# Shaping a nanobody against the ribonuclease P protein

Target, the protein component of bacterial ribonuclease P: MNLSKKHNLKTINRKDEIKKILESGKRIYTKYGPIFLYSSNEDKIKKTAILIKKSIGSAVKRNYIKRIFRNLIVNFIINSKSYNRVIFIYNHKNKTGFKELYEELKILNNF

Starting nanobody: DVQLQASGGGSVQAGGSLRLSCVASQNIDRIFQMGWYRQVPGSQRERVALIQPDSTKYAGSVEGRFTISRDNAKNSIYLQMNNLKPEDSAVYYCRALARGDYWGQGTQVTVSS

Here is the predicted structure of the unmutated complex.
Amino acid sequence: MNLSKKHNLKTINRKDEIKKILESGKRIYTKYGPIFLYSSNEDKIKKTAILIKKSIGSAVKRNYIKRIFRNLIVNFIINSKSYNRVIFIYNHKNKTGFKELYEELKILNNF
Amino acid sequence: DVQLQASGGGSVQAGGSLRLSCVASQNIDRIFQMGWYRQVPGSQRERVALIQPDSTKYAGSVEGRFTISRDNAKNSIYLQMNNLKPEDSAVYYCRALARGDYWGQGTQVTVSS
């Protein structure tokens, strides 16, 4: 089932909204980088973004990381009653491979 | 680094209740995920309950009977365990997934028929 379509999820893509969330949102920590939580009064639409520095790796690698962490972020926001905006910044700089990322996603997201 | 101290285990008859506590050495307000796990000798640890800033999740075998909660002022999470069954007997561990992966010492729960 595509949870993004079922729950009308959108992407945060306006530069001013991203800046506001990073400045005013609640920062919480994960092993792979911070998550910013924010409650916008503009609408009731739930929106997410995953930001990854180019220094992390190739475009292919960065897109793979986004795909892995999308399930974490989507699952969080669809269950959230207090927040309708979530930004995850991936800034883990060590040389984590596919298997390690996959296992950590299981720990953070799975039940 | 986060140090976790679990307590509140003990012995109780089936149908009884217990409340587990887990106190963290640092501010849990900034921790993305905490939870309770349990382990029976000879088996792997299993997830019991997880808590994130705005949601909770439970194993199917405990849903409706167990409640995880958080008190940021006391840097603690709790597990209220009601209607306990012999199958709930295990060592219970708390866990924090923050900048690292941190585990508390276990606390034994024993439920007799």
């Amino acid at each position: 089932m595509n949870l993004s379509k079922k729950h009308n999820l959108k992407t945060i893509n306006r530069k001013d909204e991203i800046k506001k969330i990073l400045e005013s949102g609640k920062r919480i920590y994960t092993k792979y980088g911070p998550i910013f939580l924010y409650s916008s009064n503009e609408d009731k639409i739930k929106k997410t973004a995953i930001l990854i520095k180019k220094s992390i790796g190739s475009a292919v690698k960065r897109n793979y990381i986004k795909r892995i962490f999308r399930n974490l972020i989507v699952n969080f926001i669809i269950n959230s009653k207090s927040y309708n905006r979530v930004i995850f910044i991936y800034n883990h700089k060590n040389k984590t491979g596919f298997k390690e990322l996959y296992e950590e996603l299981k720990i953070l997201n799975n039940f | 680094d986060v140090q976790l101290q679990a307590s509140g285990g003990g012995s109780v008859q089936a149908g009884g209740s217990l409340r587990l506590s887990c106190v963290a050495s640092q501010n849990i307000d900034r921790i993305f995920q905490m939870g309770w796990y349990r382990q029976v000798p000879g088996s792997q640890r299993e997830r019991v309950a997880l808590i994130q800033p705005d949601s909770t999740k439970y194993a199917g075998s405990v849903e409706g009977r167990f409640t995880i909660s958080r008190d940021n002022a006391k840097n603690s999470i709790y597990l209220q365990m009601n209607n306990l069954k012999p199958e709930d007997s295990a060592v219970y561990y708390c866990r924090a997934l923050a900048r690292g992966d941190y585990w508390g010492q276990g606390t034994q729960v024993t439920v007799s028929s």

The site on the target spans strands (Lys26 to Thr30, Ile35, Leu37), helices (including Leu72, Asn75, Phe76, Glu104, Ile107 and Leu108) and loops (including Lys31, Ser80 to Tyr83 and Phe111). Residues are numbered sequentially along each chain, without an antibody numbering scheme.

Every structure and binding effect described here is a computational prediction, not a measurement. Each variant carries one mutation in the binder and is compared with the template, the best design up to that point.

## 1. Leu97→Gln

Leu97, in CDR3, rests against target Ile107 and Leu108. Is Leu97→Gln predicted to make the binder less effective?

No, it is about equally effective. Glutamine keeps the Leu108 contact and lets go of Ile107, which suggests that this contact matters little. The template stays.

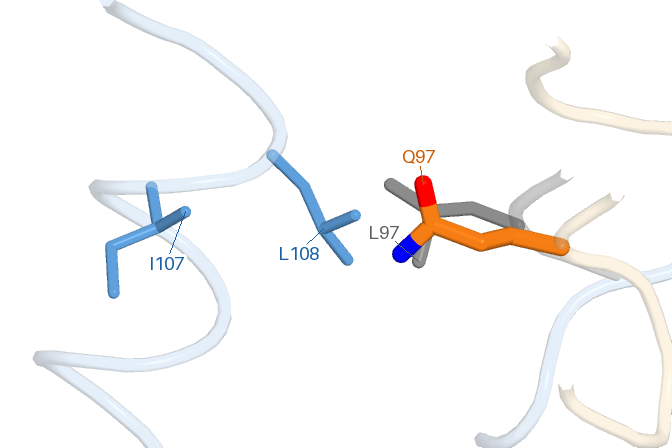
Leu97→Gln beside target Ile107 and Leu108, with the old side chain gray, the new one orange and target residues blue. Here and below, any dashes link polar atoms that lie close in one sampled model; only those that persist from model to model count as bonds in the text.

## 2. Arg99→Phe

Arg99, in CDR3, lies against target Tyr29. Assume Arg99→Phe is introduced. Is binding predicted to drop?

Yes, sharply, and the variant is discarded. No reliable binding arrangement emerges, so the cause is uncertain. A rigid ring may be unable to follow the tyrosine's surface as flexible, charged arginine does.

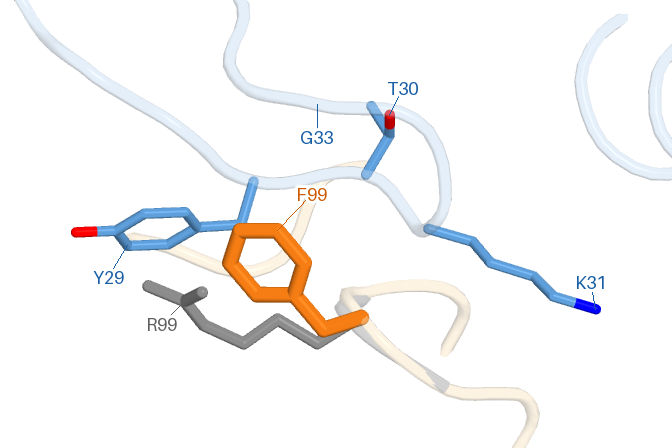
Arg99→Phe with target Tyr29, Thr30 and Lys31.

## 3. Asp54→Trp

Asp54, in CDR2, hydrogen-bonds to target Ser80 and Ser82 and to the backbone of Lys81 and Ser82. Which is predicted to bind more strongly, Asp54→Trp or the template?

The template, by far. The variant cannot be placed with confidence. Tryptophan probably crowds this loop while removing a carboxylate well suited to its hydrogen-bond donors.

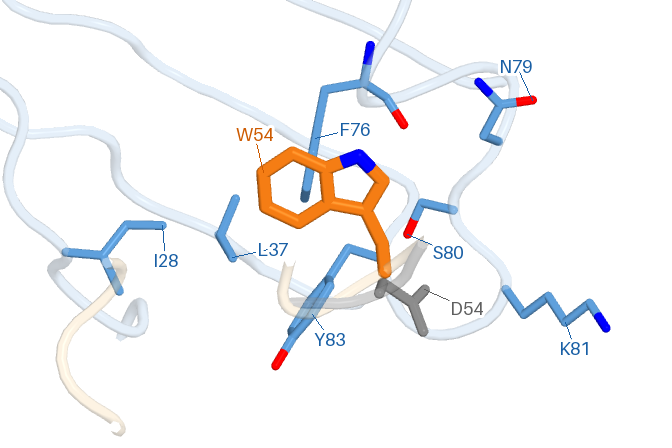
Asp54→Trp with target Phe76, Ser80, Lys81 and Tyr83.

## 4. Ala98→Leu

Ala98, in CDR3, pairs its backbone with that of target Lys31. Is Ala98→Leu expected to weaken binding?

No, it is about level, and the template stays. The pairing survives, and leucine reaches target Thr30, Tyr32 and Leu105, with a backbone hydrogen bond to Glu104. Other contacts shift, including the loss of binder Arg99's hold on Tyr29, so gains and losses may cancel.

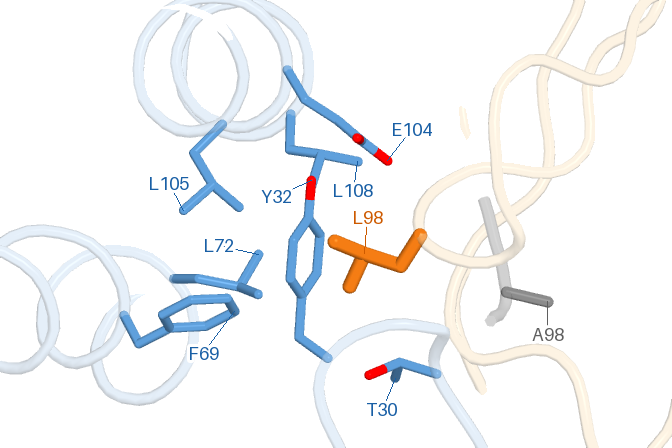
Ala98→Leu with target Thr30, Tyr32, Glu104 and Leu105.

## 5. Lys57→Tyr

Lys57, in CDR2, leans on target Phe111. Suppose Lys57→Tyr is made. Does predicted binding fall?

Yes, steeply, so lysine stays. The modelled complex becomes unreliable. Pairing aromatic rings sounds attractive, but this spot may need a slender, flexible or positive side chain.

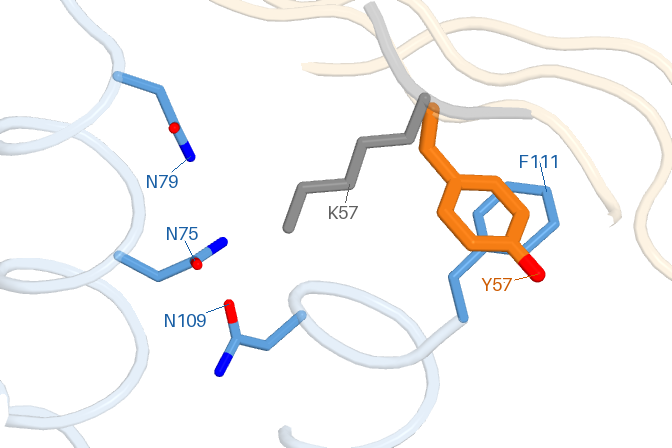
Lys57→Tyr with target Asn75, Asn79 and Phe111.

## 6. Arg30→Asn

Arg30, in CDR1, hydrogen-bonds to the backbone of target Arg27 and meets Tyr29 through packing and backbone pairing. How does Arg30→Asn rank against the template in predicted binding?

They look equivalent, and the template stays. Asparagine reproduces these contacts, although binder Gln33 loses touch with target Ile107 and Leu108. The positive charge appears dispensable when a polar replacement does the same work.

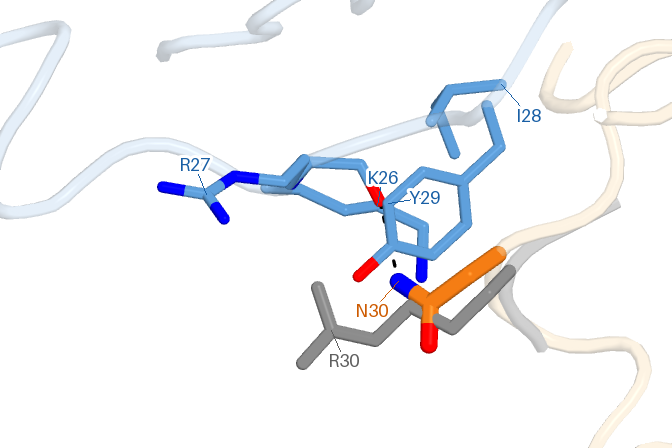
Arg30→Asn with target Arg27, Ile28 and Tyr29.

## 7. Arg95→Leu

Arg95, at the base of CDR3, only grazes target Ile107. Does Arg95→Leu make for a poorer binder in the prediction?

Yes, much poorer, and it is rejected. No convincing complex forms. So faint a contact does not explain this; arginine may instead support the binder's own loop shape.

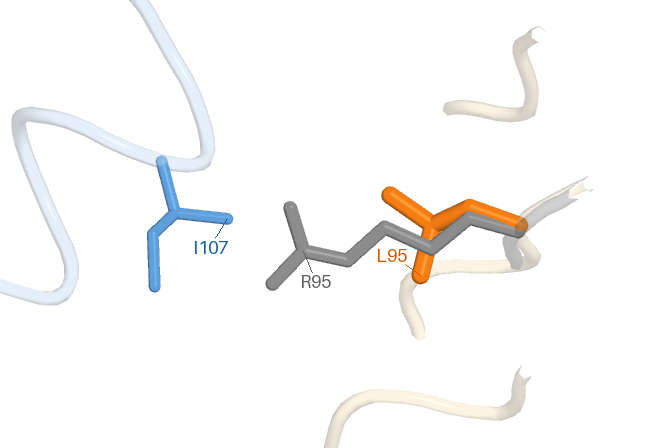
Arg95→Leu with target Ile107.

## 8. Tyr58→Glu

Tyr58, in CDR2, brushes target Phe111. Assume Tyr58→Glu is introduced. Is binding expected to drop?

Yes, greatly, so tyrosine stays. The binder's position becomes uncertain, which the slight contact cannot account for. Losing a ring that braces the nanobody's fold is one possibility.

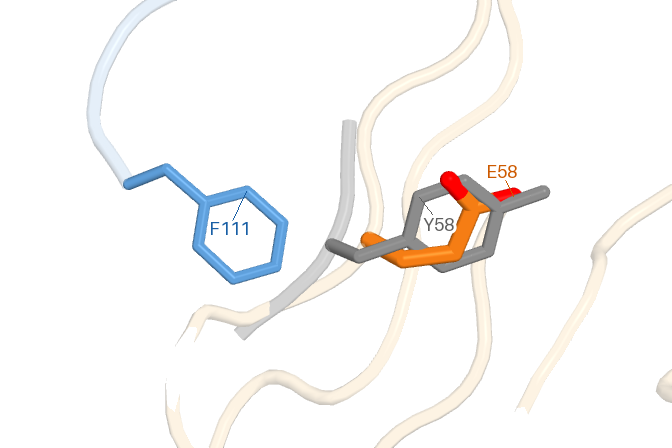
Tyr58→Glu with target Phe111.

## 9. Leu97→Tyr

Leu97 still sits against target Ile107 and Leu108. Which has the stronger predicted binding, Leu97→Tyr or the template?

The variant appears stronger and becomes the template. Tyrosine keeps Leu108, packs against target Thr30, Lys31 and Glu104, and hydrogen-bonds to Glu104 and the Lys31 backbone. Binder Gln33 loses its bond to the Ile107 backbone. A ring tipped with a hydroxyl seems to bridge this mixed polar and nonpolar surface as neither leucine nor glutamine does.

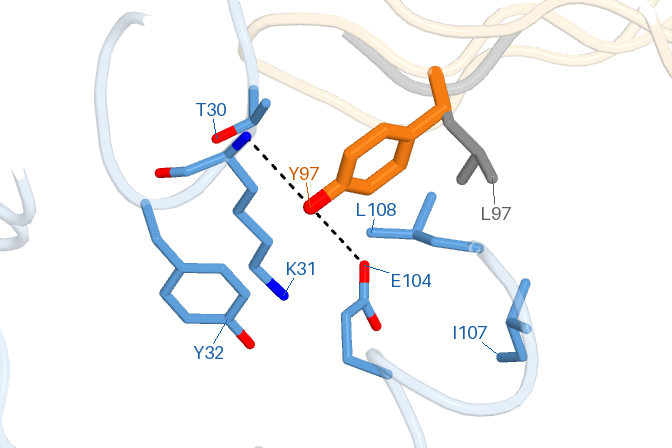
Leu97→Tyr with target Thr30, Lys31, Glu104 and Leu108.

## 10. Pro53→Lys

Pro53, in CDR2, nestles against target Leu37 and Phe76. Is Pro53→Lys predicted to make the binder less effective?

Yes, far less, and it is discarded. There is no dependable model of the complex. A long, charged side chain is probably costly to bury against these hydrophobic residues.

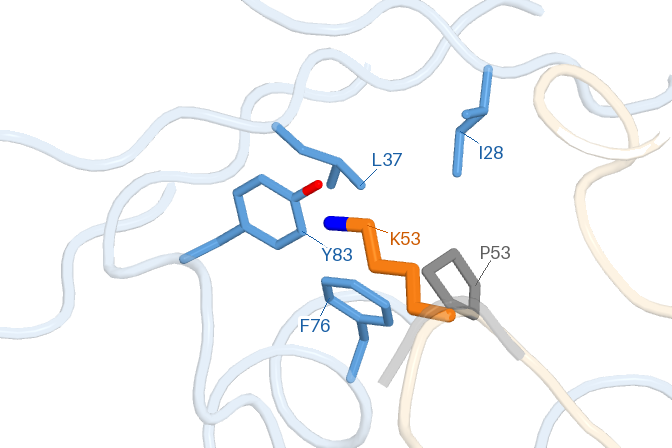
Pro53→Lys with target Ile28, Leu37, Phe76 and Tyr83.

## 11. Asp29→Tyr

Asp29, in CDR1, forms a salt bridge with target Lys26. If Asp29→Tyr is made, is binding predicted to drop?

No, it stays about level, and aspartate is retained. Tyrosine lies against Lys26 instead. Either the packing compensates or the salt bridge contributes little.

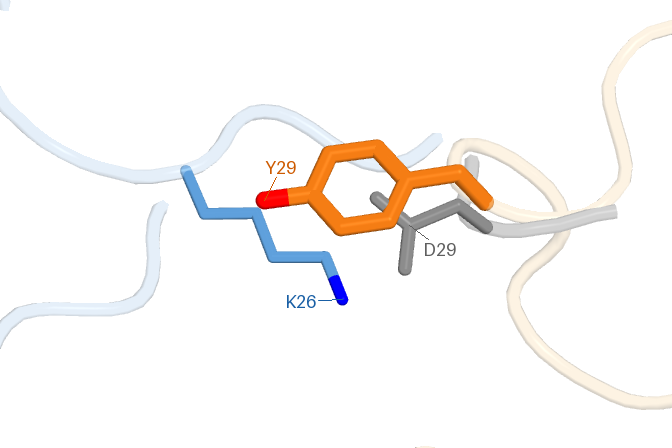
Asp29→Tyr with target Lys26.

## 12. Pro53→Val

Pro53 remains against target Leu37 and Phe76. How does Pro53→Val compare with the template in predicted binding?

The variant looks stronger and is carried forward. Valine keeps only the Phe76 contact. Binder Gln33 gains a hydrogen bond to the target's Leu108 backbone, while binder Asp54 loses one to Ser82 and Tyr97 loses packing on Glu104. These contacts do not readily explain the gain. Valine, compact and nonpolar, may let the loop settle better without proline's constraint.

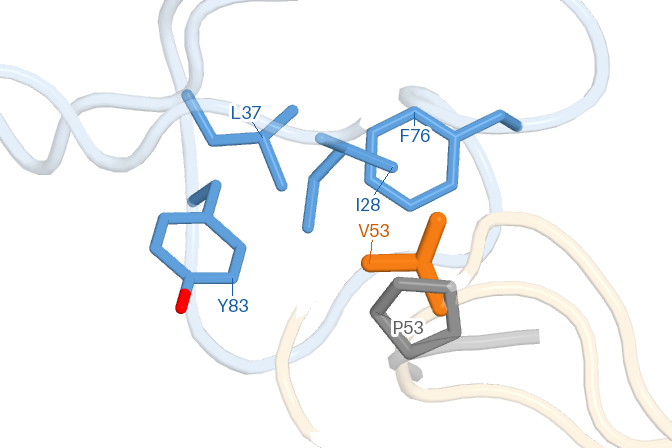
Pro53→Val with target Ile28, Leu37, Phe76 and Tyr83.

## 13. Gln33→Ala

Gln33, in CDR1, now hydrogen-bonds to the backbone of target Leu108. Is Gln33→Ala expected to weaken binding?

Yes, so glutamine stays. Alanine touches target Phe111, as do binder Arg47, Arg95 and Tyr97 through new contacts, but Tyr97 loses its bond to the Lys31 backbone. Glutamine's own bond comes and goes between variants, so the cost may lie in this wider rearrangement.

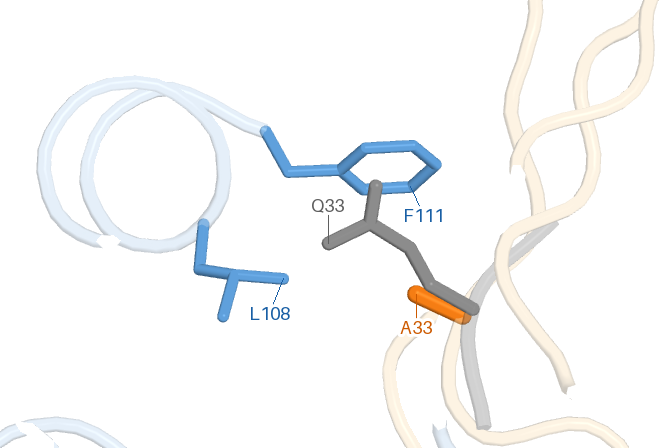
Gln33→Ala with target Leu108 and Phe111.

## 14. Val53→Arg

Val53 presses on target Phe76. Assume Val53→Arg is introduced. Does predicted binding drop?

Yes, severely, and valine stays. As with lysine, the binder finds no reliable position. Together, the variants suggest that this hydrophobic patch accepts compact nonpolar residues and excludes long, positive ones.

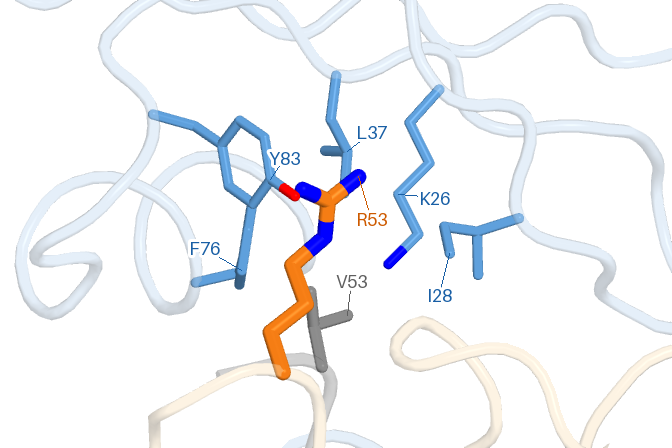
Val53→Arg with target Ile28, Leu37, Phe76 and Tyr83.

## 15. Ser55→His

Ser55, in CDR2, has no lasting contact with the target. Which is predicted to bind more strongly, Ser55→His or the template?

The variant, which becomes the template. Histidine packs against target Phe76 and Asn79, and binder Lys57 gains a hydrogen bond to Asn75. Binder Tyr97 favors Glu104 over the Lys31 backbone as a hydrogen-bond partner, and Gln33 releases Leu108. The polar ring probably helps by covering a partly aromatic, partly polar surface beyond serine's reach.

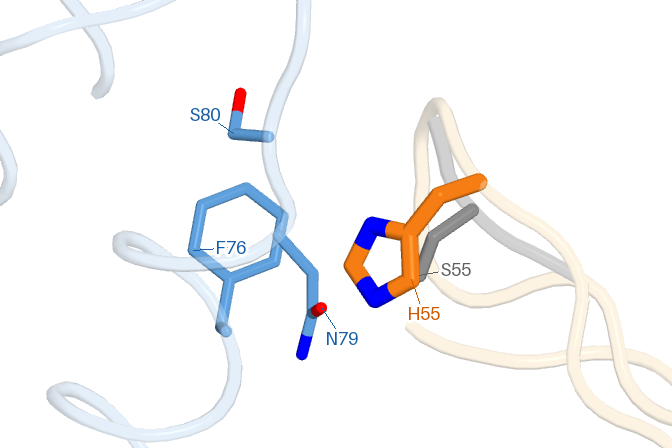
Ser55→His with target Phe76, Asn79 and Ser80.

## 16. Arg30→Phe

Arg30 still bonds to the target's Arg27 backbone and packs and pairs with Tyr29. Is Arg30→Phe predicted to make the binder less effective?

Yes, and it is rejected. Of these contacts, only the backbone pairing with Tyr29 survives, and binder Tyr97 switches its hydrogen bond from Glu104 to the Lys31 backbone. Unlike arginine and asparagine, phenylalanine has no polar group to offer the strand, which may explain the decline.

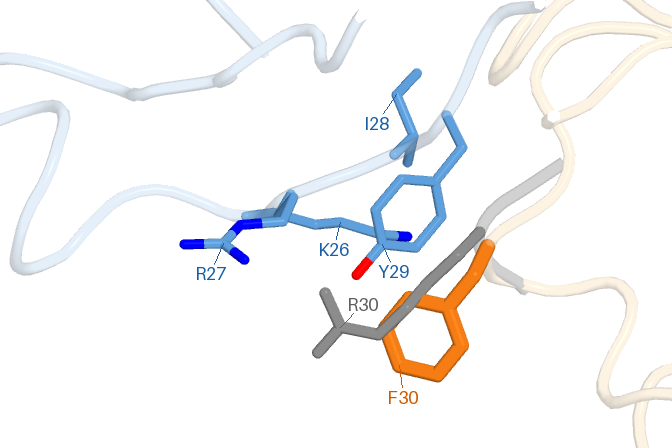
Arg30→Phe with target Arg27, Ile28 and Tyr29.

## 17. Arg30→Gly

Arg30 again starts in contact with target Arg27 and Tyr29. Suppose Arg30→Gly is made. Is binding expected to fall?

Yes, so arginine stays. Glycine merely skims target Ile28 and Tyr29, and even the backbone pairing disappears. Removing the side chain and loosening the backbone probably both hurt.

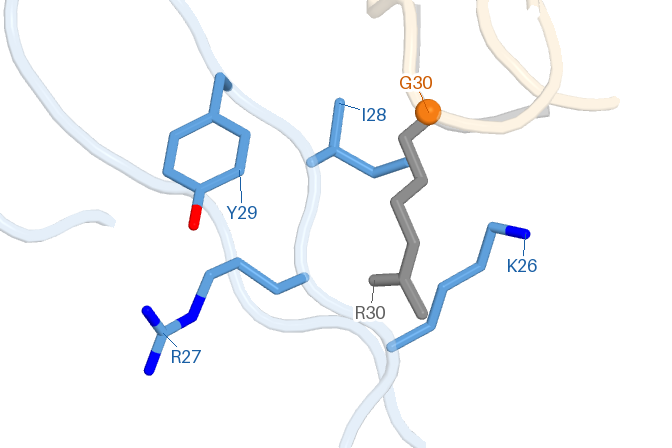
Arg30→Gly with target Arg27, Ile28 and Tyr29.

## 18. Asp54→Thr

Asp54 now packs against and hydrogen-bonds to target Ser80, and bonds to the backbone of Lys81 and Ser82. How does Asp54→Thr rank against the template in predicted binding?

The template is far stronger and is kept. Threonine makes no stable target contact. Binder Lys57 loses its bond to Asn75, while Gln52 gains one to the Leu108 backbone. Since both small threonine and bulky tryptophan fare badly, the loop seems to need the carboxylate itself.

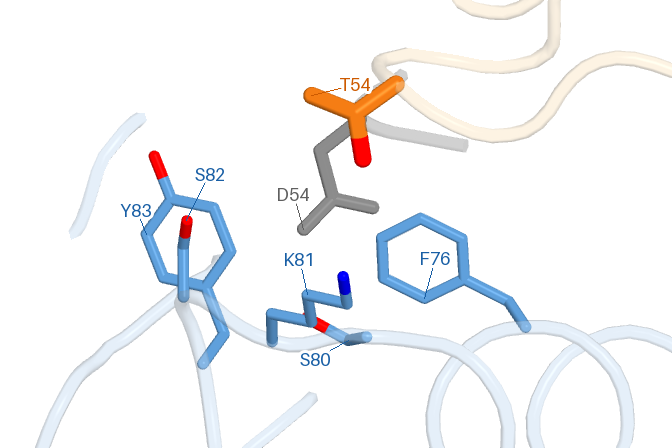
Asp54→Thr with target Ser80, Lys81 and Ser82.

## 19. Phe32→Val

Phe32, in CDR1, sits among target Ile28, Thr30, Ile35 and Leu72. Is Phe32→Val predicted to weaken binding?

Yes, greatly, so phenylalanine stays. Valine keeps Ile28 and Thr30 and touches target Tyr29, Phe76 and Leu108, but misses Ile35 and Leu72. Binder Gln33 and Gln52 gain contacts, while Tyr97 slips off Thr30 and Lys31 and Lys57 loses Asn75. Valine is probably too short to fill the pocket, and the shifted contacts do not compensate.

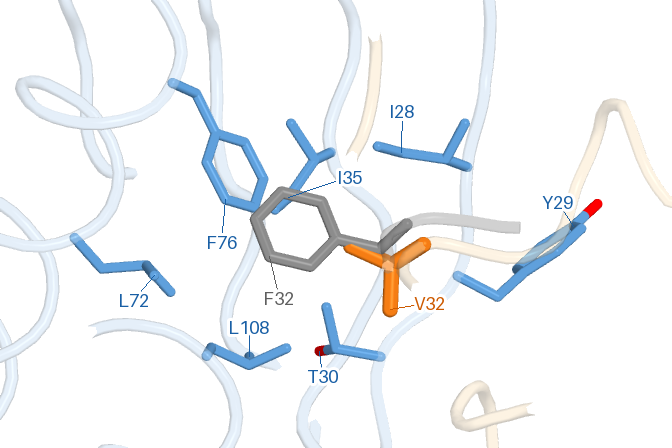
Phe32→Val with target Ile28, Thr30, Ile35 and Leu72.

## The resulting design

The best design combines Leu97→Tyr, Pro53→Val and Ser55→His. It is predicted to bind far better than the starting nanobody, with a confidently modelled interface.

Final sequence: DVQLQASGGGSVQAGGSLRLSCVASQNIDRIFQMGWYRQVPGSQRERVALIQVDHTKYAGSVEGRFTISRDNAKNSIYLQMNNLKPEDSAVYYCRAYARGDYWGQGTQVTVSS

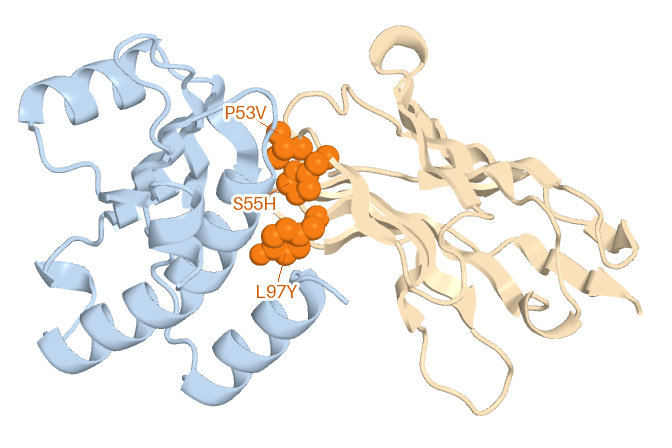
The whole final complex, with the target pale blue, the binder pale orange and side chains that differ from the start as orange spheres.

## What this target wants from a binder

The predictions favor a large aromatic residue at binder position 32, reaching target Ile35 and Leu72, and aspartate at 54, bonding to the Ser80 to Ser82 loop. Around target Phe76, they favor compact, nonpolar valine at 53 and histidine at 55. Tyrosine at 97 links the target's Thr30 and Lys31 with Glu104 and Leu108. Position 30 does best with a polar side chain, arginine or asparagine, that preserves the bonds to the target strand.

The predictions also favor keeping binder Gln33, Lys57, Tyr58, Arg95 and Arg99, even where their contacts look modest. Positions 29 and 98 each tolerate the replacement tried. The changes to avoid are long, positive residues at 53, loss of the carboxylate at 54, a small side chain at 32, phenylalanine or glycine at 30, and aromatic replacements like those tried at 57 and 99.